Edits to an antibody Fv directed at a bacterial DUF5615 domain-containing protein

The target, a bacterial DUF5615 domain-containing protein: MKFLLDAQLPKKLSLFLNYKGHDSIHTLDLPNKNKSKDSELNSLSIKEQRVLVSKDMDFVESILVSSKPYKLLYINTGNINNSQLEELFVNNLENIIVFFKDNRFVELTSENIILHG

The starting Fv, with its heavy chain (HC) and light chain (LC) each numbered sequentially: VH: QVQLQQSGPRLVRPSQTLSLTCAISGDSVSSSSGVWSWIRQSPSRGLEWLGRTYYRTVWLNDYAVSVKSRITVNPDTSRNQFTLQLNSVTPEDTALYYCARALQVGDMVLYDVLAYWGQGTLVTVSS VL: QSALTQPASVSGSPGQSITISCTGTSSDDRYNAPVNWYQQHPDKAPKVLLYEDSKRASGVSSRFSGSKSGNTASLTISGLQAEDQADYHCSSVDDGFRIVFGGGTKLTVL

Co-folded model of the target and the binder:
């Protein structure tokens, strides 16, 4: 599965996805790094069929209104540290992958996974 | 199948740069499934993984903490090879150096499993 | 930095079973890091035997088996043969997914 992680997420999650045999890039690995625009990330997601992983509500609005990015994993976990986020992501990754077979928009919270279709 | 052929000098003087080359046949260095590593082995430290390079939309590198300030691993797509550069060497860098490719199982690449190894190059760092 | 501890040497007689341990200390095992095993004969590069704790690489005899419980992985060689005399290395990853090796175990077949 192919992923694109937003700059605000830990780079270690992108490394983990690659370590598990997926194809993942982090926004900080791109030429414009943390200055990459949302439109650039949406375009890359569509062009390369990458699930965009982001905490940013603007991508939620974009996928609902404009059908961009290609697919979205929305991280809505509240005030947890990077270690807690990494653990939550690792524990749920296999289920998240299965859910993206029939959904284009999935949300990860501290307590559950929400399927938006 | 995939074969790795190493080349480079066997003697390097202290403070110089150790430079080794690993030529690839049976695969492309830019393959989406290719993960290319350097490892060394010495009697005092055993096996040590040094770093890797791989292509995912851009070229990426991961380096061992112990050498990250001195190491560079570069692909060369025109010659289908990858290189190790280790700067400012000391006698502690004397070792048998290997290049390796990660194991691929179906469509999955296991970054931590080194399936194909070069023949090894003994590098001595000495005055 | 993570360290993997192996016994320096083990020995066994032909036909016996032996087990080599690989014990890691890790402050962070959130990623459930798998353990891999390599066999190395003198003057040769290492050869992967097992990966993902217990999966045999292509062409590896079923006499080689692996397990992991808690912080300790084990390589078991059953029906020990003279050609099993070699060095054995375990490996895993640290919290940055960098490869780490154990110190190695020399197996002597008596």
């Amino acid at each position: 599965m192919k992923f694109l992680l937003d700059a605000q997420l830990p780079k270690k999650l992108s490394l983990f996805l690659n370590y598990k045999g997926h194809d993942s890039i982090h926004t900080l690995d791109l030429p414009n790094k943390n200055k990459s625009k949302d439109s650039e990330l949406n375009s890359l997601s569509i062009k390369e069929q990458r699930v965009l992983v982001s905490k940013d509500m603007d991508f939620v609005e974009s996928i609902l209104v404009s059908s961009k990015p290609y697919k979205l994993l929305y991280i809505n976990t509240g005030n947890i540290n990077n270690s807690q986020l990494e653990e939550l992501f690792v524990n749920n990754l296999e289920n998240i992958i299965v859910f993206f077979k029939d959904n284009r928009f999935v949300e990860l919270t501290s307590e559950n996974i929400i399927l938006h279709g | 199948q995939v074969q790795l052929q190493q080349s480079g000098p066997r003697l390097v003087r202290p403070s110089q740069t150790l430079s080794l080359t690993c030529a690839i046949s049976g695969d492309s260095v830019s393959s989406s499934s290719g993960v290319w590593s350097w490892i060394r082995q010495s009697p005092s430290r055993g096996l040590e993984w040094l770093g890797r390079t791989y292509y995912r939309t851009v070229w990426l590198n991961d380096y061992a903490v112990s050498v990250k300030s001195r190491i560079t691993v570069n692909p060369d797509t025109s010659r289908n090879q990858f290189t190790l550069q280790l700067n400012s060497v000391t006698p502690e860098d004397t070792a048998l150096y290997y290049c390796a490719r990660a194991l691929q199982v179906g469509d999955m690449v296991l970054y931590d499993v080194l399936a194909y190894w070069g023949q090894g190059t003994l590098v001595t760092v000495s005055s | 930095q993570s360290a993997l501890t192996q016994p320096a040497s083990v020995s066994g007689s032909p036909g016996q079973s032996i087990t080599i341990s690989c014990t890691g200390t890790s402050s962070d095992d959130r990623y459930n890091a798998p353990v891999n095993w390599y066999q190395q004969h003198p003057d040769k590069a290492p050869k992967v035997l097992l990966y993902e704790d217990s999966k045999r690489a292509s062409g590896v005899s079923s006499r080689f088996s692996g397990s992991k419980s808690g912080n300790t992985a084990s390589l078991t060689i059953s029906g020990l043969q003279a050609e099993d005399q070699a060095d054995y290395h375990c490996s895993s990853v640290d919290d940055g997914f960098r490869i780490v090796f154990g110190g190695g175990t020399k197996l002597t077949v008596l």

All structures and outcomes described here are computed predictions, and none rests on a measurement of binding.

(1) The first mutant carries LC D28Q and LC A33V, both in CDR-L1. In the starting design, which serves as the initial baseline, LC Asp28 only grazes target Lys12, and LC Ala33 makes similarly faint contact with target Tyr19. The mutant ranks better and becomes the baseline. LC Val33 now rests against target Tyr19, whereas LC Gln28 has no lasting contact with the target. Elsewhere, HC Tyr111 loses its contact with target Tyr19, and LC Arg30 no longer lies close to the like charge of target Lys12. The added methyl groups of valine plausibly fill space beside the aromatic ring that alanine leaves open, although the effects of the two edits cannot be separated.

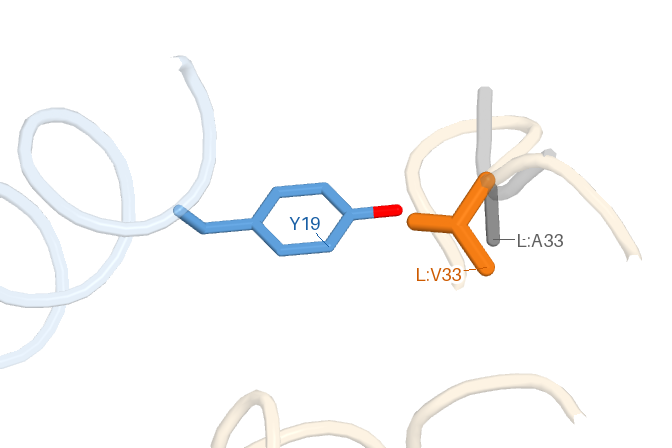
The LC A33V edit beside target Tyr19, with the old side chain in gray, the new one in orange and the target in blue. The close-ups each come from a single predicted structure, whose polar contacts are dashed; the description keeps to bonds found in a majority of the models.

(2) HC D112S in CDR-H3 is combined with LC G96Y in CDR-L3. HC Asp112 lies against target Tyr19, and LC Gly96 just brushes target Leu15. Together the edits rank better than the baseline, and both are carried forward. HC Ser112 keeps the contact with target Tyr19, while LC Tyr96 lies against target Lys12. Serine may spare the cost of partly burying a carboxylate that has no charged partner on the target, and a tyrosine ring can cover the aliphatic stem of a lysine. Either effect, or both, could account for the gain.

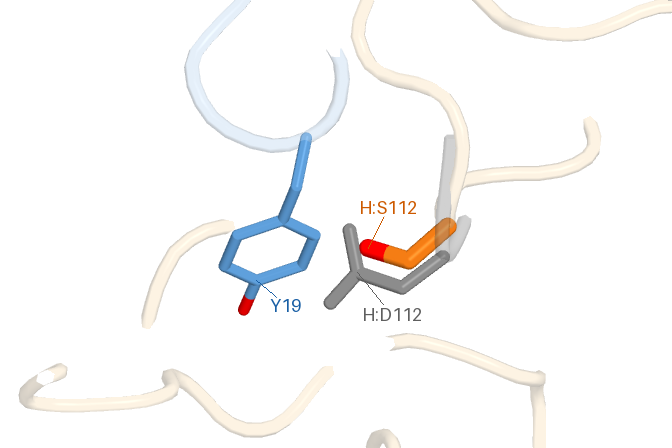
The HC D112S edit, shown with target Tyr19.

(3) The next edits are HC T57V in CDR-H2 and LC V93N in CDR-L3. HC Thr57 sits against target Ile25, Leu44 and Glu48 and forms hydrogen bonds with target Glu48 and Arg50, while LC Val93 touches target Tyr19. The ranking is essentially unchanged, so the baseline stands. HC Val57 keeps the nonpolar contacts with target Ile25 and Leu44 but, lacking a hydroxyl, gives up the hydrogen bonds. LC Asn93 still touches target Tyr19, and HC Val58 loses contact with target Asp29. The threonine's hydrogen bonds may be worth little more than the bonds to water that they replace, unless the LC edit is offsetting their loss.

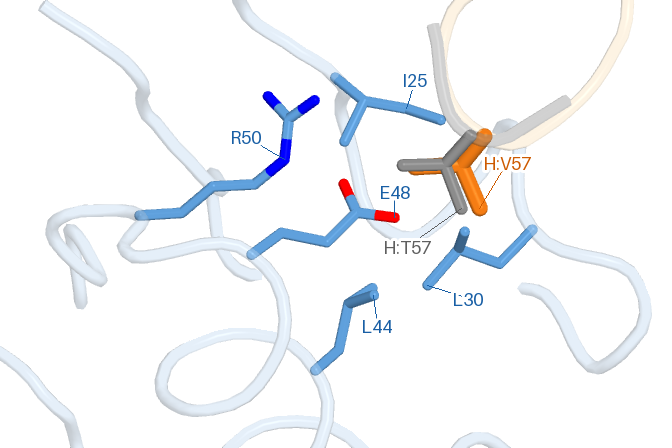
The HC T57V edit among target Ile25, Leu30, Leu44, Glu48 and Arg50.

(4) This mutant alters two aromatic residues through LC Y31F and LC F97I. LC Tyr31, in CDR-L1, contacts target Lys12, Phe16 and Val90 and forms a hydrogen bond with target Glu86. LC Phe97, in CDR-L3, covers a helical face made of target Lys12, Leu15, Phe16 and Tyr19. The pair ranks far worse and is discarded. The mutant cannot be placed on the target with confidence, so its contacts are unknown. Phenylalanine lacks the hydroxyl that probably bonds to target Glu86, and isoleucine substitutes a shorter, branched side chain for a broad ring. This mutant alone cannot show which loss matters more.

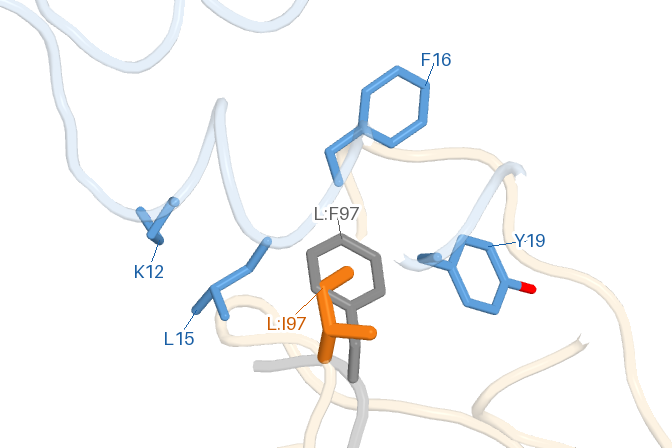
The LC F97I edit, with target Lys12, Leu15, Phe16 and Tyr19.

(5) HC R56Y is introduced along with LC F97G. HC Arg56, in CDR-H2, lies against target strand residues Asp23 and Ile25 and forms a salt bridge with that aspartate. LC Phe97 occupies the helical face running from target Lys12 to Tyr19. Against the baseline the mutant ranks far worse, and neither edit is kept. No reliable arrangement of the complex emerges. Tyrosine cannot supply the charge of arginine, and glycine both removes the aromatic side chain and is likely to loosen CDR-L3, so either edit could be responsible.

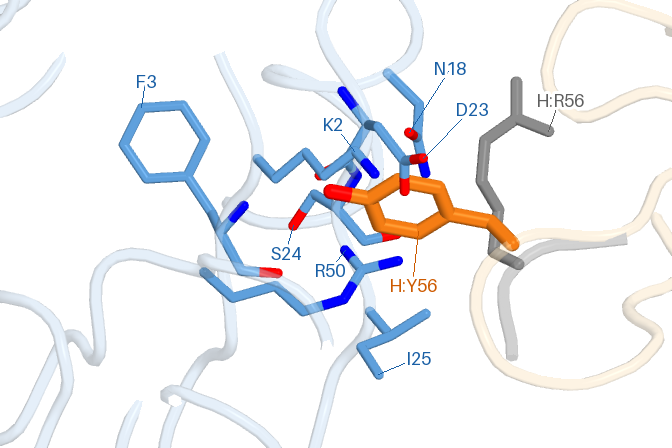
The HC R56Y edit, with the mutant laid onto the baseline's pose, near target residues including Asn18, Asp23, Ile25 and Arg50.

(6) A single edit, HC A115E, changes a CDR-H3 alanine that has no persistent contact with the target. The mutant ranks level with the baseline and is not adopted. HC Glu115 likewise stays clear of the target. The position appears to lie outside the interface, where a longer, charged side chain makes little difference.

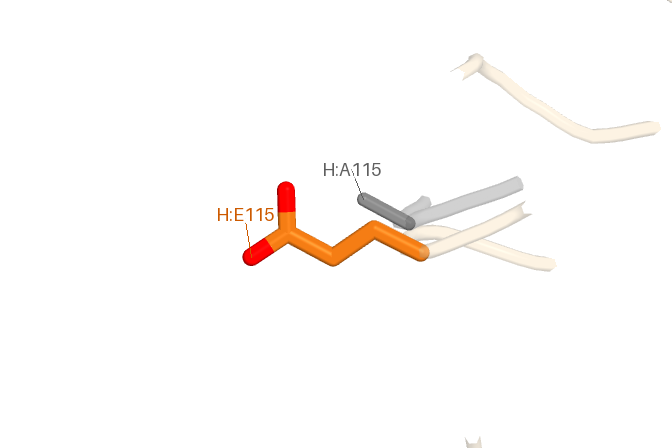
The HC A115E edit, with no target residue near enough to be drawn.

(7) LC F97L is made on its own, replacing the ring that contacts target Lys12, Leu15, Phe16 and Tyr19. It ranks far worse, and the baseline retains phenylalanine. The predicted placement is too uncertain for new contacts to be described. Because nothing else changes, the loss belongs to this position, and it shows that being hydrophobic is not sufficient here. The size and flatness of the ring are probably needed to span the helical face. Removal of LC Phe97 could also explain mutants 4 and 5, although it does not establish that their other edits are harmless.

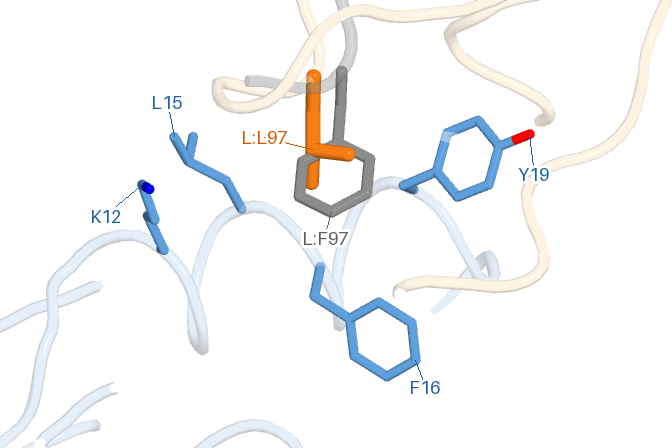
The LC F97L edit opposite target Lys12, Leu15, Phe16 and Tyr19.

(8) HC Y111L makes another aromatic-to-leucine change, this time in CDR-H3. In the current baseline, HC Tyr111 touches target Asn18 and Tyr19 and forms a hydrogen bond with the asparagine. The result ranks better and becomes the new baseline. HC Leu111 remains against target Asn18 but has neither the hydrogen bond nor the contact with target Tyr19. The contacts therefore do not explain the gain. One possibility is that the smaller side chain is more easily accommodated between the loop and the target helix.

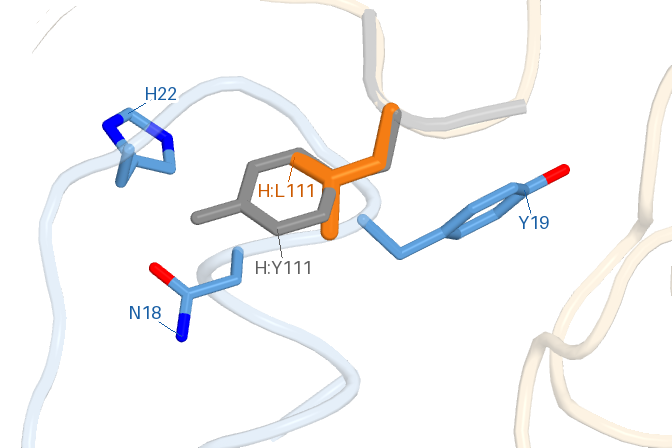
The HC Y111L edit, with target Asn18, Tyr19 and His22.

(9) Two CDR-H2 residues are changed by HC R56A and HC L60A. HC Arg56 contacts target Asp23 and forms a salt bridge with it, and HC Leu60 leans on target Asp29. With both edits the design ranks far worse, and the baseline is left as it is. The prediction gives no dependable complex in which to inspect the alanines. Removing a charge pair and a neighboring contact probably deprives CDR-H2 of much of its fit to this part of the target, but the share due to each edit is unresolved.

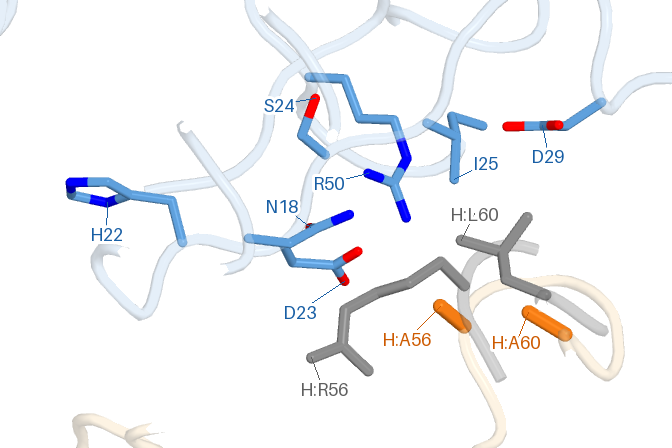
The HC R56A and HC L60A edits, with target residues including Asp23, Ile25 and Asp29.

(10) LC P34H replaces a CDR-L1 proline that rests against target Tyr19. This mutant ranks better, and the edit joins the baseline. In place of the proline's packing contact, LC His34 makes a hydrogen bond to target Tyr19 that involves the backbone. Nearby, LC Tyr31 gains close contact with target Glu86. The new hydrogen bond is a likely contributor, and releasing the conformational restraint of proline may also let the loop settle more closely onto the target.

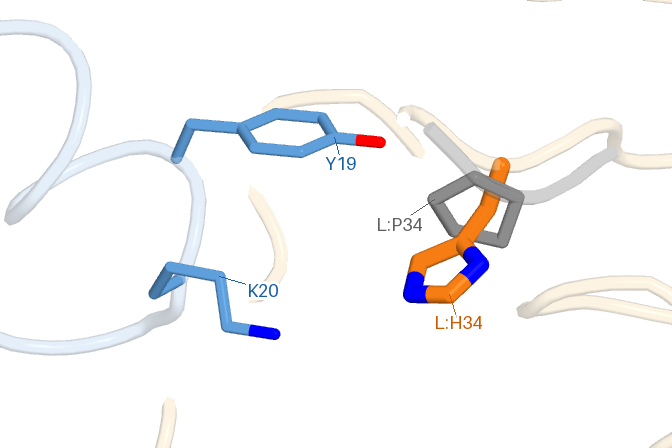
The LC P34H edit beside target Tyr19 and Lys20.

(11) In HC V58N, the edited residue is a CDR-H2 valine in contact with target Asp29. Little changes in the ranking, and valine is retained. HC Asn58 forms a hydrogen bond to the backbone of target Asp29, while the adjacent HC Thr57 loses its contact with target Leu44 and its hydrogen bond to target Arg50. The gain at one position may be cancelled by the losses at its neighbor.

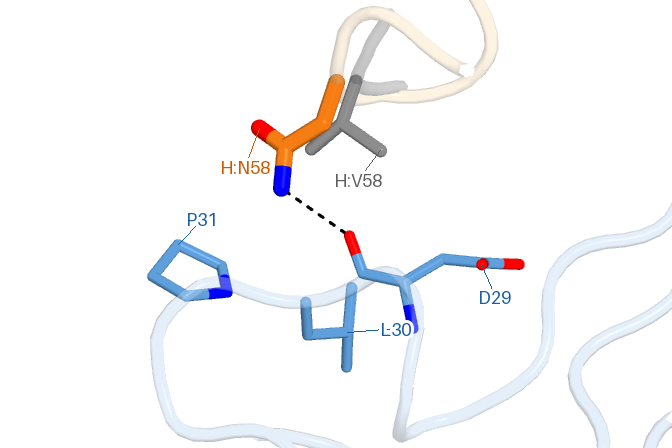
The HC V58N edit near target Asp29, Leu30 and Pro31.

(12) HC R56K and HC T57H change adjacent CDR-H2 residues. HC Arg56 touches target Asp23 and Ile25, with a salt bridge to the former. HC Thr57 contacts target Ile25, Leu44 and Glu48 and is hydrogen-bonded to target Glu48 and Arg50. The mutant ranks about the same as the baseline, which stays in place. HC Lys56 still touches target Asp23, though without the salt bridge. HC His57 preserves the threonine's packing and its bond to target Glu48, but not the bond to target Arg50. A long, positive side chain near the aspartate may thus be adequate even without a close ion pair.

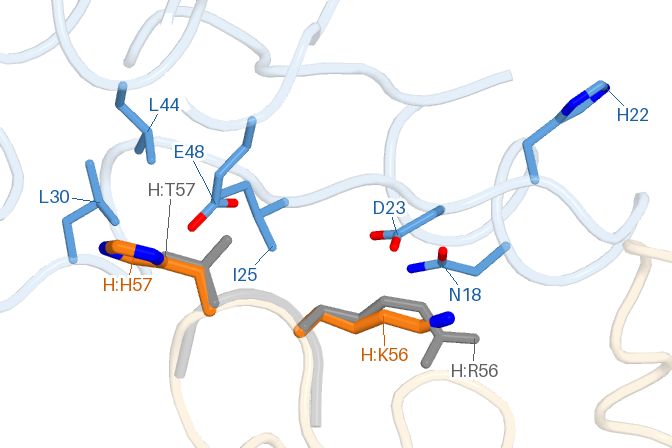
The HC R56K and HC T57H edits, with target residues including Asp23, Ile25, Leu44 and Glu48.

(13) HC R56I is paired with HC L60W. In the baseline, HC Arg56 lies against target Ile25 and forms its salt bridge with target Asp23, while HC Leu60 contacts target Asp29. This combination ranks far worse and is set aside. HC Ile56 touches only target Ile25, and HC Trp60 reaches target Ile25 as well as Asp29. LC His34 gains a hydrogen bond to target Lys20, but packing is lost between HC Thr57 and target Leu44, HC Val58 and target Asp29, and LC Arg30 and target Glu86. Leaving target Asp23 without a positive neighbor is a plausible cause, consistent with mutants 5, 9 and 12. HC Arg56 is never edited alone, however, and the bulky tryptophan may itself displace the loop.

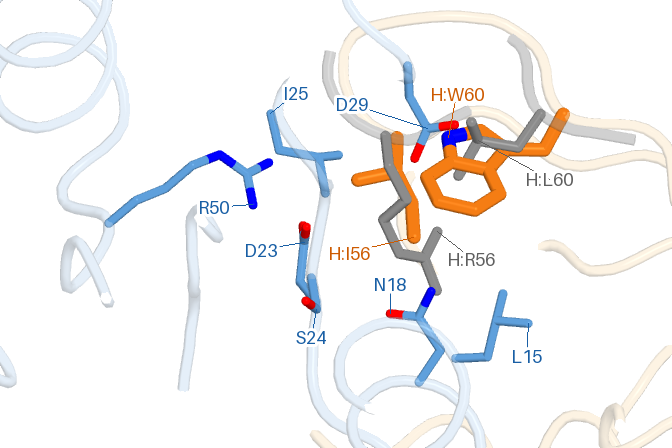
The HC R56I and HC L60W edits, with target residues including Asp23, Ile25 and Asp29.

(14) LC R30S in CDR-L1 is combined with LC F97I. LC Arg30 touches target Glu86 and Glu87 and forms a salt bridge with the former, although it again lies near the positive target Lys12. LC Phe97 spans target Lys12, Leu15, Phe16 and Tyr19. The mutant ranks far worse, and neither edit is carried forward. LC Ser30 only skims target Val90, and LC Ile97 retains target Leu15 and Tyr19 but no longer reaches Lys12 or Phe16. The backbone hydrogen bond between LC Asp95 and target Lys12 disappears, while HC Arg56 gains a hydrogen bond to target Asn18. Incomplete coverage of the helical face would agree with the other replacements of LC Phe97, and the missing salt bridge may add to the loss.

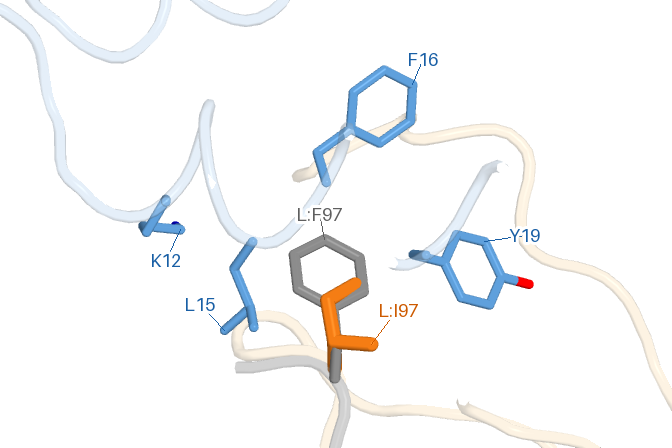
The LC F97I edit, shown against target Lys12, Leu15, Phe16 and Tyr19.

The best design overall is mutant 10, which carries HC Y111L and D112S together with LC D28Q, A33V, P34H and G96Y. It ranks far better than the starting design, and its interface is predicted with confidence.

Its sequence is: VH: QVQLQQSGPRLVRPSQTLSLTCAISGDSVSSSSGVWSWIRQSPSRGLEWLGRTYYRTVWLNDYAVSVKSRITVNPDTSRNQFTLQLNSVTPEDTALYYCARALQVGDMVLLSVLAYWGQGTLVTVSS VL: QSALTQPASVSGSPGQSITISCTGTSSQDRYNVHVNWYQQHPDKAPKVLLYEDSKRASGVSSRFSGSKSGNTASLTISGLQAEDQADYHCSSVDDYFRIVFGGGTKLTVL

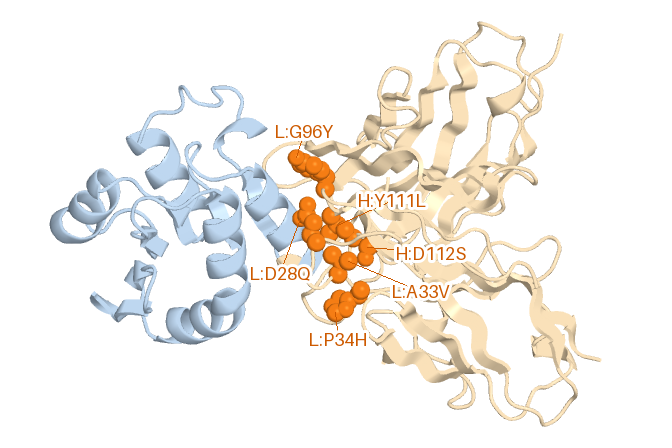
The whole final complex, with the target in pale blue, the binder in pale orange and the side chains that differ from the start as orange spheres.

The predictions favor, most clearly, phenylalanine at LC 97, lying across target Lys12, Leu15, Phe16 and Tyr19. Beside it, LC Tyr31 and LC Arg30 engage target Glu86 through a hydrogen bond and a salt bridge, although neither is tested in isolation. The gains cluster around target Asn18 and Tyr19. There the predictions favor leucine over tyrosine at HC 111 and a hydrogen-bonding histidine over proline at LC 34. Valine at LC 33 and a small, neutral serine at HC 112 are also favored, each as part of a pair whose other member, LC Gln28 or LC Tyr96, makes no steady contact in the final complex.

In CDR-H2, the predictions favor a positive side chain at HC 56 near target Asp23, with leucine retained at HC 60 against target Asp29. HC 57 appears to accept varied side chains that keep contact with target Ile25 and Leu44, and the substitutions tried at HC 58, HC 115 and LC 93 bring no evident advantage. The changes to avoid are an aliphatic residue or glycine at LC 97, and removal of the charge at HC 56 together with a much smaller or larger residue at HC 60.